# Editing a minibinder against a bacterial substrate-binding protein

The target is a bacterial transporter substrate-binding domain-containing protein.

Target sequence: YYSNKLQFIAPKATKDFKTDAAYLKGKVSGAQRATLAGTYLEDKLPETEAKLYDTQENAYLDLTSGRLDGMLADKYVQYEWLKSKDGSAYEFKGD

Starting binder: SNDEILEFLENLWRENGGYKEFLEGEYPSISAIEAVVAGAVYAREELRKEGLVEEVFKILDKREEDVTEEERELLRKYFDIFMKGARKFLKENQ

The predicted pose of the binder on its target:
């Protein structure tokens, strides 16, 4: 029907990355504008500094350049990107 | 090898002036990508302790000609911390 869940990704090197509001406070979290993920960051995680992007690809570029602590998106979209060479140093975080 | 990856990263920094292009460069292997990301994570966390993350990335968004010597010194600090993180990652994953 719709995507069953949104899921964070962040660097494998950030072993303690958590998805609760206390951890995400002061972190910079990315998402695509006008998606369920972007709306979720703005509405449900006001503690994080949300950066919203016109395209998912622009969010990934900022993630890989070190400008984001992590990013939220549809699990299916994230899964496909994680298979790519650019996504090889990243993994799902949280549940 | 780890030494080859670290030498690659040092040379990439030298050739690109240690700015935006360094972080967005193409890398010869997945291990080099992982080392870059680990370096970036480490540097970001260390700079966060000093409140310098946004300042560093503002400088990285400038054209090289617009970067002052004082700002260039902060970028050298960023690079030094970045390389410490990359070295730590490579040792821990060997």
């Amino acid at each position: 029907y719709y995507s069953n869940k949104l899921q964070f990704i962040a660097p494998k090197a950030t072993k303690d990355f958590k998805t609760d509001a206390a951890y995400l406070k002061g972190k910079v979290s990315g998402a695509q504008r006008a998606t369920l993920a972007g709306t979720y960051l703005e509405d449900k995680l006001p503690e994080t500094e949300a950066k919203l992007y016109d395209t998912q690809e622009n969010a990934y570029l900022d993630l890989t350049s070190g400008r984001l602590d992590g990013m939220l998106a549809d699990k299916y979209v994230q899964y496909e990107w994680l298979k790519s060479k650019d996504g090889s140093a990243y993994e799902f975080k949280g549940d | 090898s780890n030494d080859e990856i670290l030498e690659f990263l040092e040379n990439l920094w030298r050739e690109n002036g240690g700015y935006k292009e360094f972080l967005e460069g193409e890398y010869p292997s997945i291990s080099a990508i992982e080392a870059v990301v680990a370096g970036a994570v480490y540097a970001r966390e260390e700079l966060r302790k000093e409140g310098l993350v946004e300042e560093v990335f503002k400088i990285l968004d400038k054209r090289e000609e617009d970067v002052t010597e004082e700002e260039r010194e902060l970028l050298r600090k960023y690079f030094d911390i970045f390389m410490k993180g990359a070295r730590k990652f490579l040792k821990e994953n060997q």

All structures and outcomes described here are computed predictions, with no affinity measurements behind them.

1. The starting binder serves as the template, the best design so far, on which each step is made. The edit is Arg44Tyr, in helix 3, where the arginine lies against target Asp69, forms a salt bridge with it and hydrogen-bonds to the backbone of target Gly66. Predicted affinity falls sharply, and the template is unchanged. The variant has no reliable bound model, plausibly because neutral tyrosine cannot replace the charge pairing.

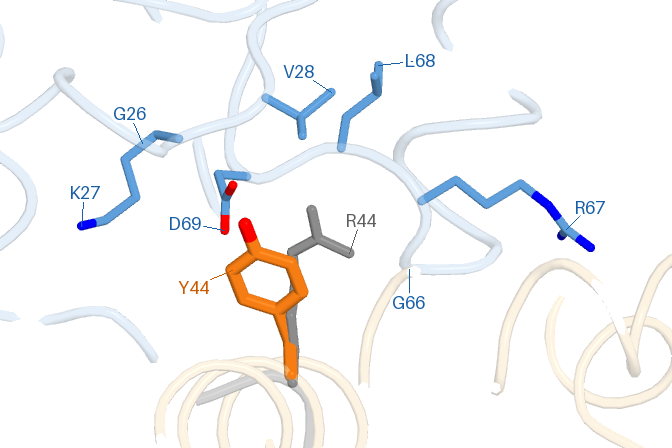
Arg44Tyr is overlaid on the template's pose near target Gly66 and Asp69, with the old side chain gray, the new one orange and target residues blue. These views use one predicted model apiece and draw its polar contacts as dashes; the text follows the consensus of the predictions, so the two can differ.

2. Val37Asn changes a helix 3 residue that nestles against target Pro11, Ala89 and Tyr90. The design ranks far worse and is set aside. Its placement on the target is uncertain. An amide in this largely nonpolar patch would probably give up water without finding good hydrogen-bond partners in return.

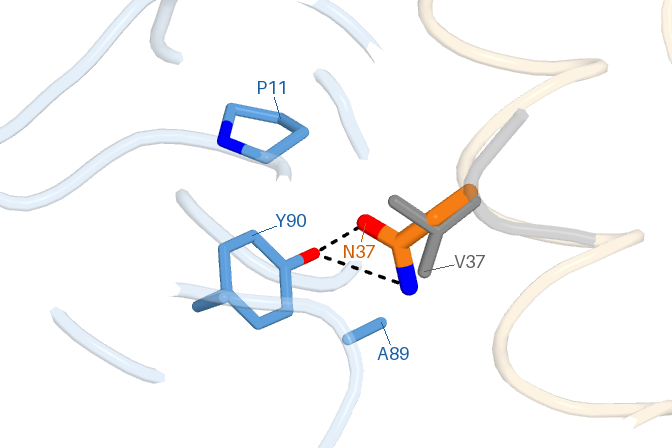
Val37Asn is shown with target Pro11, Ala89 and Tyr90.

3. Glu34Trp/Ala38Val/Glu45Asp alters three sites along helix 3. In the template, Glu34 rests on target Ala89, Ala38 grazes target Ala13, and Glu45 sits near the like charge of target Asp69. Computed binding goes down steeply, so none of the edits is kept. No dependable complex emerges. Added bulk at 34 and 38 may crowd the interface, although the three effects cannot be separated.

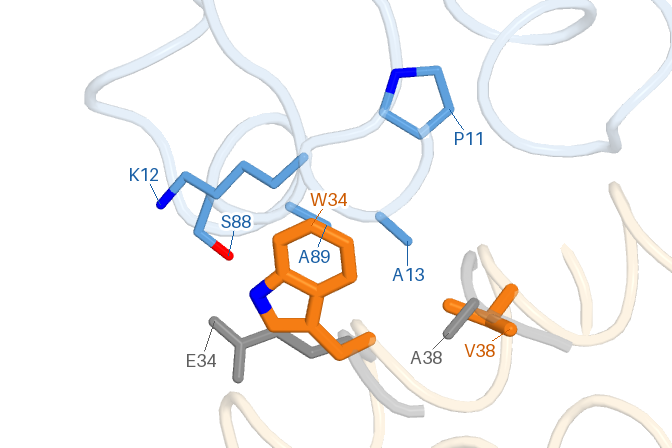
Glu34Trp/Ala38Val appears beside target Ala13, Ser88 and Ala89.

4. Ile30Glu/Arg44Pro/Glu45Asp also lies within helix 3. Binder Ile30 contacts target Ser88, Arg44 engages target Gly66 and Asp69, and Glu45 lies close to that same aspartate. The result is a large predicted loss, and the template stands. The variant cannot be placed with confidence. Proline is a likely contributor, since it removes the arginine's charge and tends to disrupt a helix, but it is not tested alone.

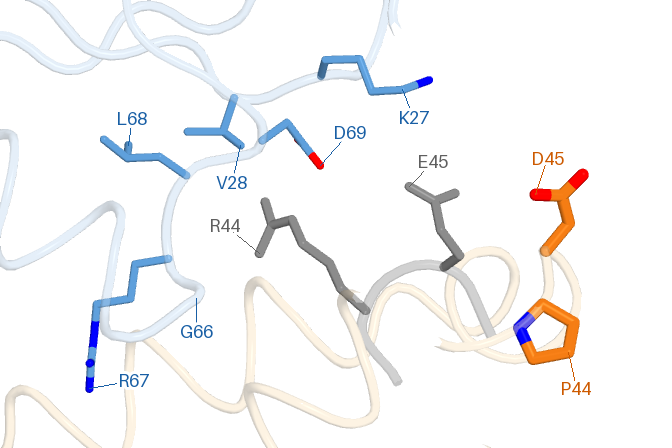
Arg44Pro/Glu45Asp is superimposed on the template's pose near target Gly66, Arg67 and Asp69.

5. Ile33Thr/Glu34Arg/Val37Thr replaces helix 3 residues that meet, respectively, target Lys85, target Ala89, and the target patch of Pro11, Ala89 and Tyr90. The combination is predicted to diminish binding greatly and is dropped. Its contacts are unresolved. Threonine keeps valine's shape but brings a hydroxyl to a nonpolar site; this, the charge reversal at 34 or the change at 33 could contribute.

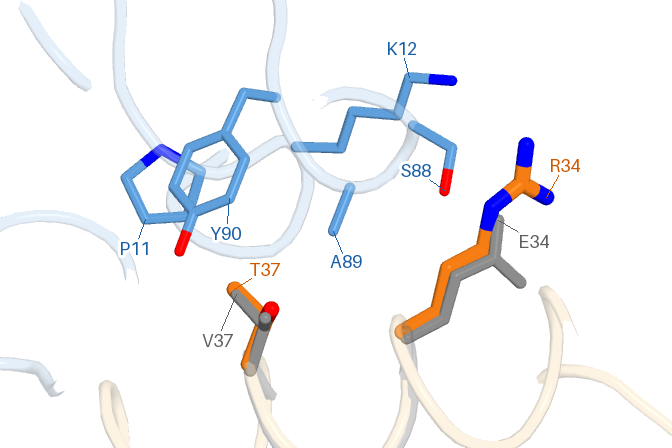
Glu34Arg/Val37Thr is drawn with target Pro11, Ser88, Ala89 and Tyr90.

6. Glu24Tyr edits helix 2, where the glutamate only brushes target Ser65 and Arg67. Predicted affinity falls a long way, and the glutamate stays. No convincing bound arrangement is found, and the faint original contacts do not explain so large an effect. Longer-range attraction between the acid and target Arg67 is one possibility.

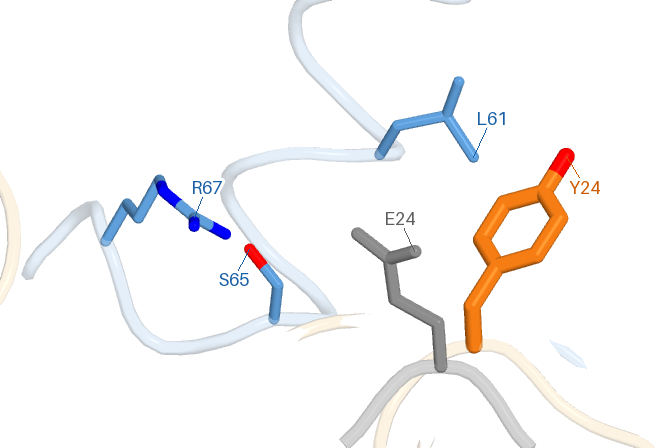
Glu24Tyr is seen near target Leu61, Ser65 and Arg67.

7. Ile33Leu/Glu34Gln/Arg48Glu returns to helix 3. Binder Ile33 and Glu34 lean on target Lys85 and Ala89, respectively. Binder Arg48 forms a salt bridge with target Asp69 and lies against target Lys27 despite their like charges. The variant ranks far worse and is discarded. It has no trustworthy pose. Glutamate at 48 might suit the lysine but would be expected to repel the aspartate, and the other edits may add to the cost.

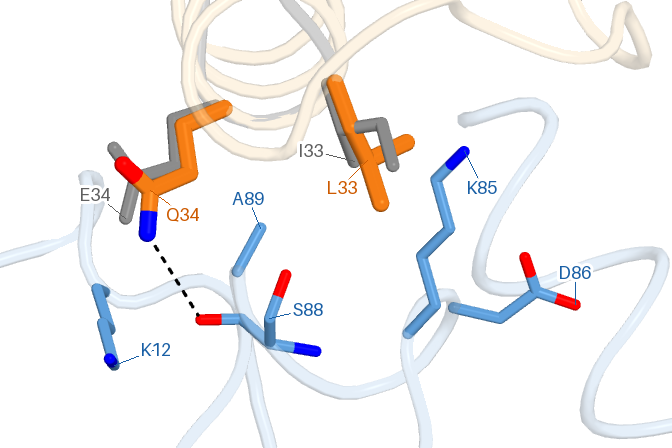
Ile33Leu/Glu34Gln is shown beside target Lys85, Ser88 and Ala89.

8. Ser31Thr/Phe57Leu/Glu65Lys spans helix 3, helix 4 and a loop. Of these binder residues, only Phe57 has steady contacts, covering target Gly66 and Arg67. A large predicted loss follows, leaving the template as it is. The bound geometry is uncertain. Leucine may fit this target loop less well than a flat ring does, though the step does not isolate that edit.

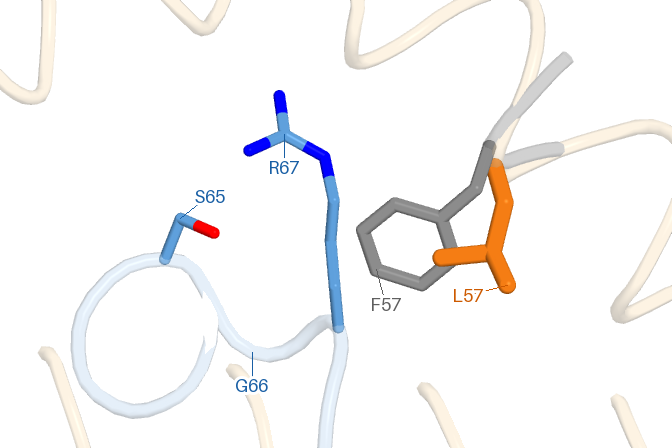
Phe57Leu appears with target Ser65, Gly66 and Arg67.

9. Tyr27Trp/Ile30Glu/Ala38Asp changes a loop residue that makes a backbone hydrogen bond with target Lys85, along with two helix 3 residues: Ile30 rests on target Ser88, and Ala38 skims target Ala13. Computed binding goes down, and the edits are not retained. Binder Trp27 keeps the hydrogen bond and Asp38 the light contact, but Glu30 now only grazes target Ser88, and binder Glu34 eases off target Ala89. The two added acids may be unfavorable, but these modest shifts do not establish a cause.

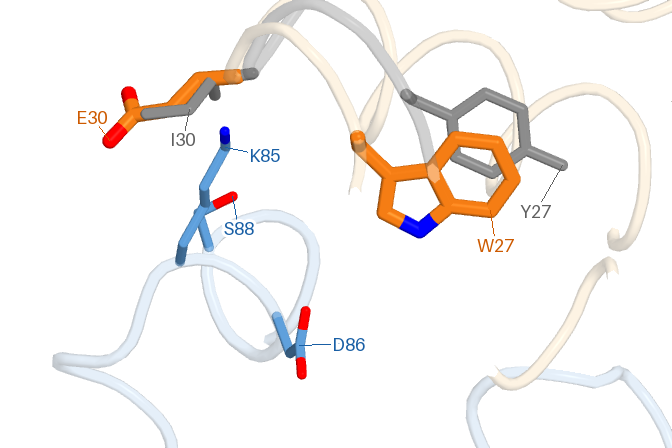
Tyr27Trp/Ile30Glu is drawn near target Lys85, Asp86 and Ser88.

10. Leu23Phe edits helix 2, where the leucine just reaches target Thr64 and Ser65. Predicted affinity rises, and this design becomes the template. Binder Phe23 settles against target Ser65. Elsewhere, binder Ile30 gains packing with target Lys85, while binder Glu34 loses its packing with target Ala89. The larger ring probably closes a gap that leucine leaves open, turning a glancing contact into a useful one.

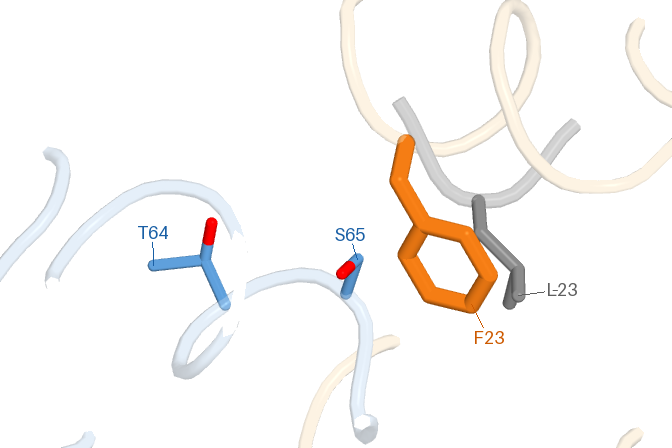
Leu23Phe is shown with target Thr64 and Ser65.

11. Arg44Lys, made on the Phe23 template, replaces the arginine that engages the target's Gly66 backbone and Asp69. The design ranks worse, so arginine remains. Lysine keeps the salt bridge and hydrogen-bonds to the backbones of target Gly66 and Arg67, but no longer packs against the aspartate. Binder Ile30 and Arg48 lose their packing with target Lys85 and Lys27, respectively, while binder Glu34 regains target Ala89. Charge alone seems insufficient: arginine's broad guanidinium group may also supply the fit.

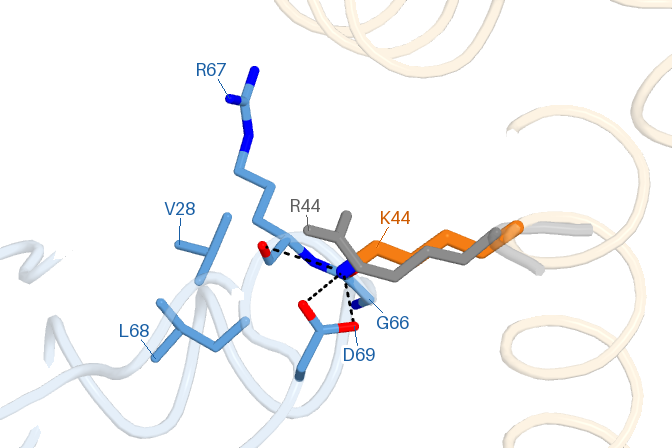
Arg44Lys is seen beside target Gly66, Arg67 and Asp69.

12. Glu34Asn shortens and neutralizes a helix 3 side chain that, in this template, has only light contact with target Ser88 and Ala89. The edit is predicted to diminish binding severely and is not kept. Asparagine makes the same light contacts, while binder Arg48 loses its packing against target Lys27. These differences hardly account for the size of the effect; the glutamate's charge or its greater preference for helices may matter.

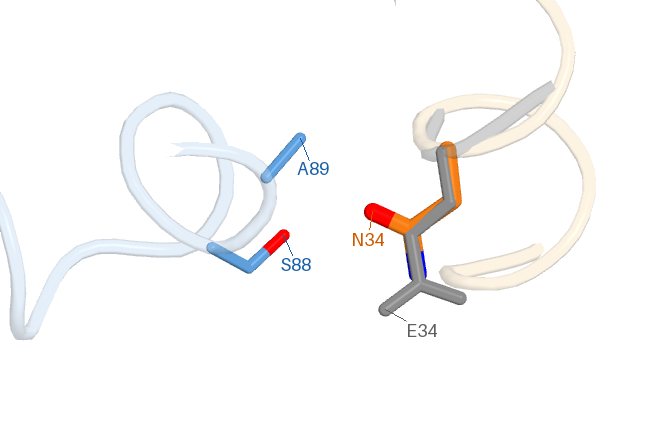
Glu34Asn appears next to target Ser88 and Ala89.

13. Asp61Tyr replaces the helix 4 residue that forms a salt bridge with target Arg67. Computed binding goes down heavily, and the template keeps its aspartate. The variant finds no well-defined position on the target. The likely reason is that a bulky, neutral ring cannot supply the countercharge that the target arginine favors.

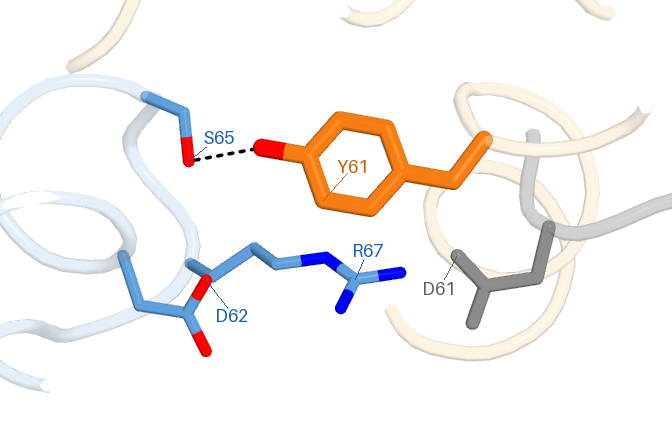
Asp61Tyr is drawn with target Asp62, Ser65 and Arg67.

14. Arg48Ile changes the helix 3 arginine that pairs with target Asp69 and lies along target Lys27. The predicted loss is large, and the edit is dropped. Isoleucine makes no lasting target contact. Binder Ile30, Val41 and Arg44 also lose packing with target Lys85, Ala13 and Asp69, respectively. Arginine's reach and salt bridge apparently help seat the whole helix, outweighing any repulsion from the target lysine.

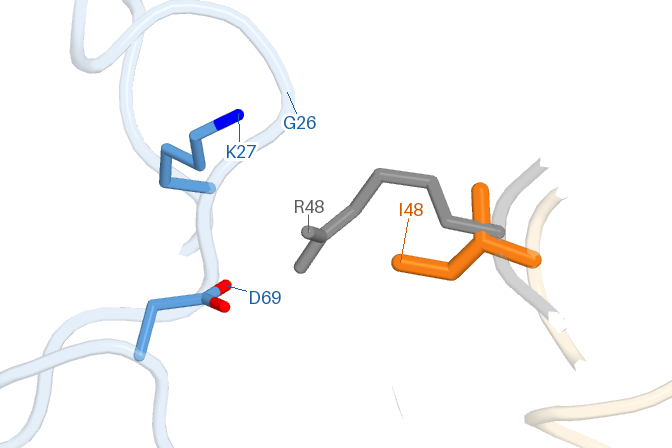
Arg48Ile is shown near target Gly26, Lys27 and Asp69.

15. Val37Phe puts an aromatic ring where the binder's valine meets target Pro11, Ala89 and Tyr90. Predicted affinity falls steeply, and valine is retained. No reliable complex is modelled. Since phenylalanine is also nonpolar, size is the probable difficulty: the ring may hold helix 3 away from the target.

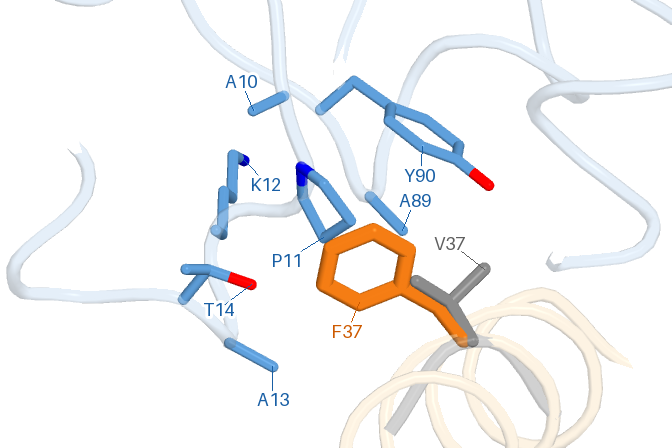
Val37Phe is overlaid on the template's pose beside target Pro11, Ala89 and Tyr90.

16. Arg44Tyr is now made with Phe23 present, replacing the arginine that contacts target Asp69 and the backbone of target Gly66. The variant ranks far worse than the template and is set aside. As in step 1, its placement is uncertain, which suggests that the added helix 2 contact cannot make up for the arginine's interactions.

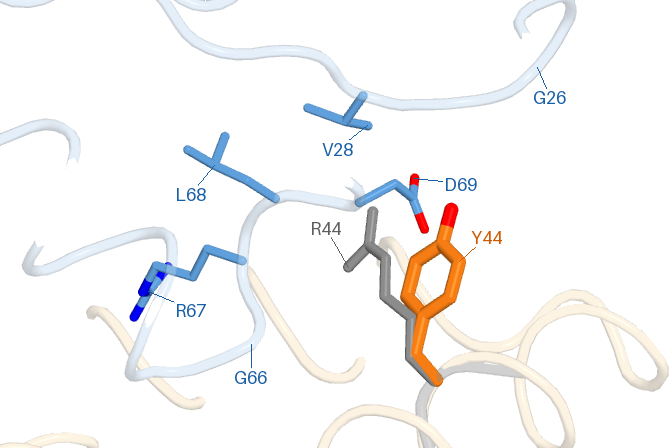
Arg44Tyr is superimposed on the template's pose near target Gly66, Arg67 and Asp69.

17. Val37Leu adds one carbon to the binder side chain facing target Pro11, Ala89 and Tyr90. Computed binding goes down sharply, so the template stands. The new contacts cannot be assigned with confidence. Taken with the asparagine and phenylalanine variants, this suggests that the site selects for valine's compact, branched shape as well as its nonpolar character.

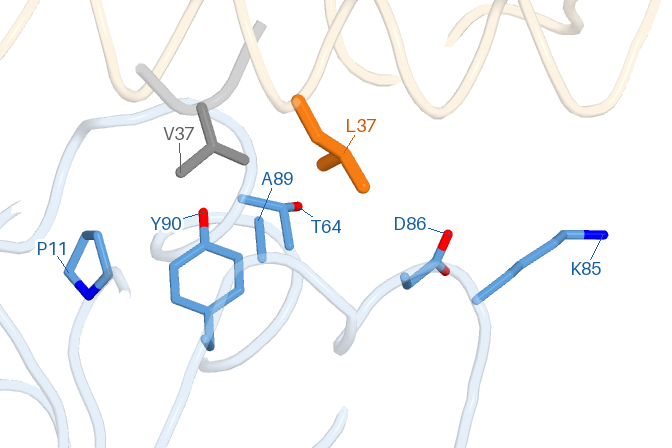
Val37Leu is seen with target Pro11, Ala89 and Tyr90.

18. Tyr19Gly/Ile33Asn/Leu60Met alters three parts of the binder. Tyr19, in a loop, has no steady target contact; Ile33, in helix 3, rests on target Lys85; and Leu60, in helix 4, brushes target Arg67. The result is a large predicted gain, and all three edits enter the template. Gly19 still lacks steady contact, Asn33 grazes target Lys85, Asp86, Ser88 and Ala89, and Met60 keeps the light contact with target Arg67. Binder Ile30 loses its packing with target Lys85 and Ser88, and binder Glu45 is no longer close to target Asp69. Relief of that repulsion may help, as may a more flexible loop, but the contacts do not clearly explain the gain, and no single edit can be credited.

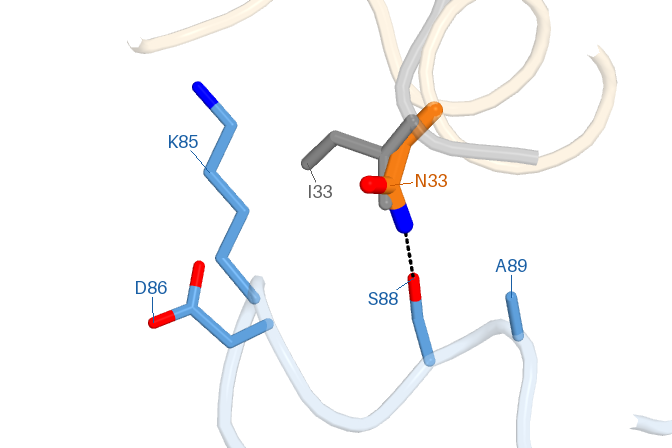
Ile33Asn is shown with target Lys85, Asp86, Ser88 and Ala89.

The best design overall carries Tyr19Gly/Leu23Phe/Ile33Asn/Leu60Met. It ranks far better than the starting binder, and its interface is predicted with confidence.

Final binder: SNDEILEFLENLWRENGGGKEFFEGEYPSISANEAVVAGAVYAREELRKEGLVEEVFKIMDKREEDVTEEERELLRKYFDIFMKGARKFLKENQ

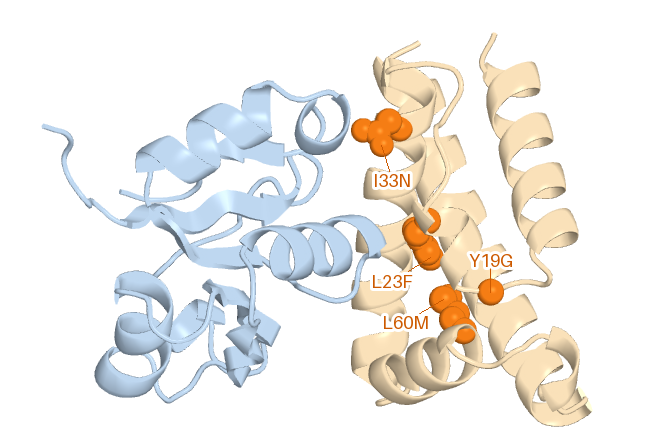
The whole final complex shows the target in pale blue and the binder in pale orange, with side chains that differ from the start as orange spheres.

The predictions favor a binder that complements the target loop from Gly66 to Asp69. Arginines at binder positions 44 and 48 both pair with target Asp69, and Arg44 also hydrogen-bonds to the backbones of target Gly66 and Arg67. An acid at binder position 61 pairs with target Arg67. Binder Phe57 covers the same loop, although its ring is never tested alone. Binder Glu54, which is never edited, forms a salt bridge with target Lys51 while lying near target Glu49.

Beside this charged region, the predictions favor closely fitted nonpolar side chains: valine at binder position 37 against target Pro11, Ala89 and Tyr90, and phenylalanine at binder position 23 against target Ser65. The unedited Val41 extends the packing across target Pro11 and Ala13. The binder's glutamates at 24 and 34 are favored despite their faint contacts, whereas close packing by positions 30 and 33 appears dispensable in the final design.

The predictions disfavor larger or polar side chains at binder position 37, removal of the charges at 44, 48 or 61, and even the conservative exchange of Arg44 for lysine.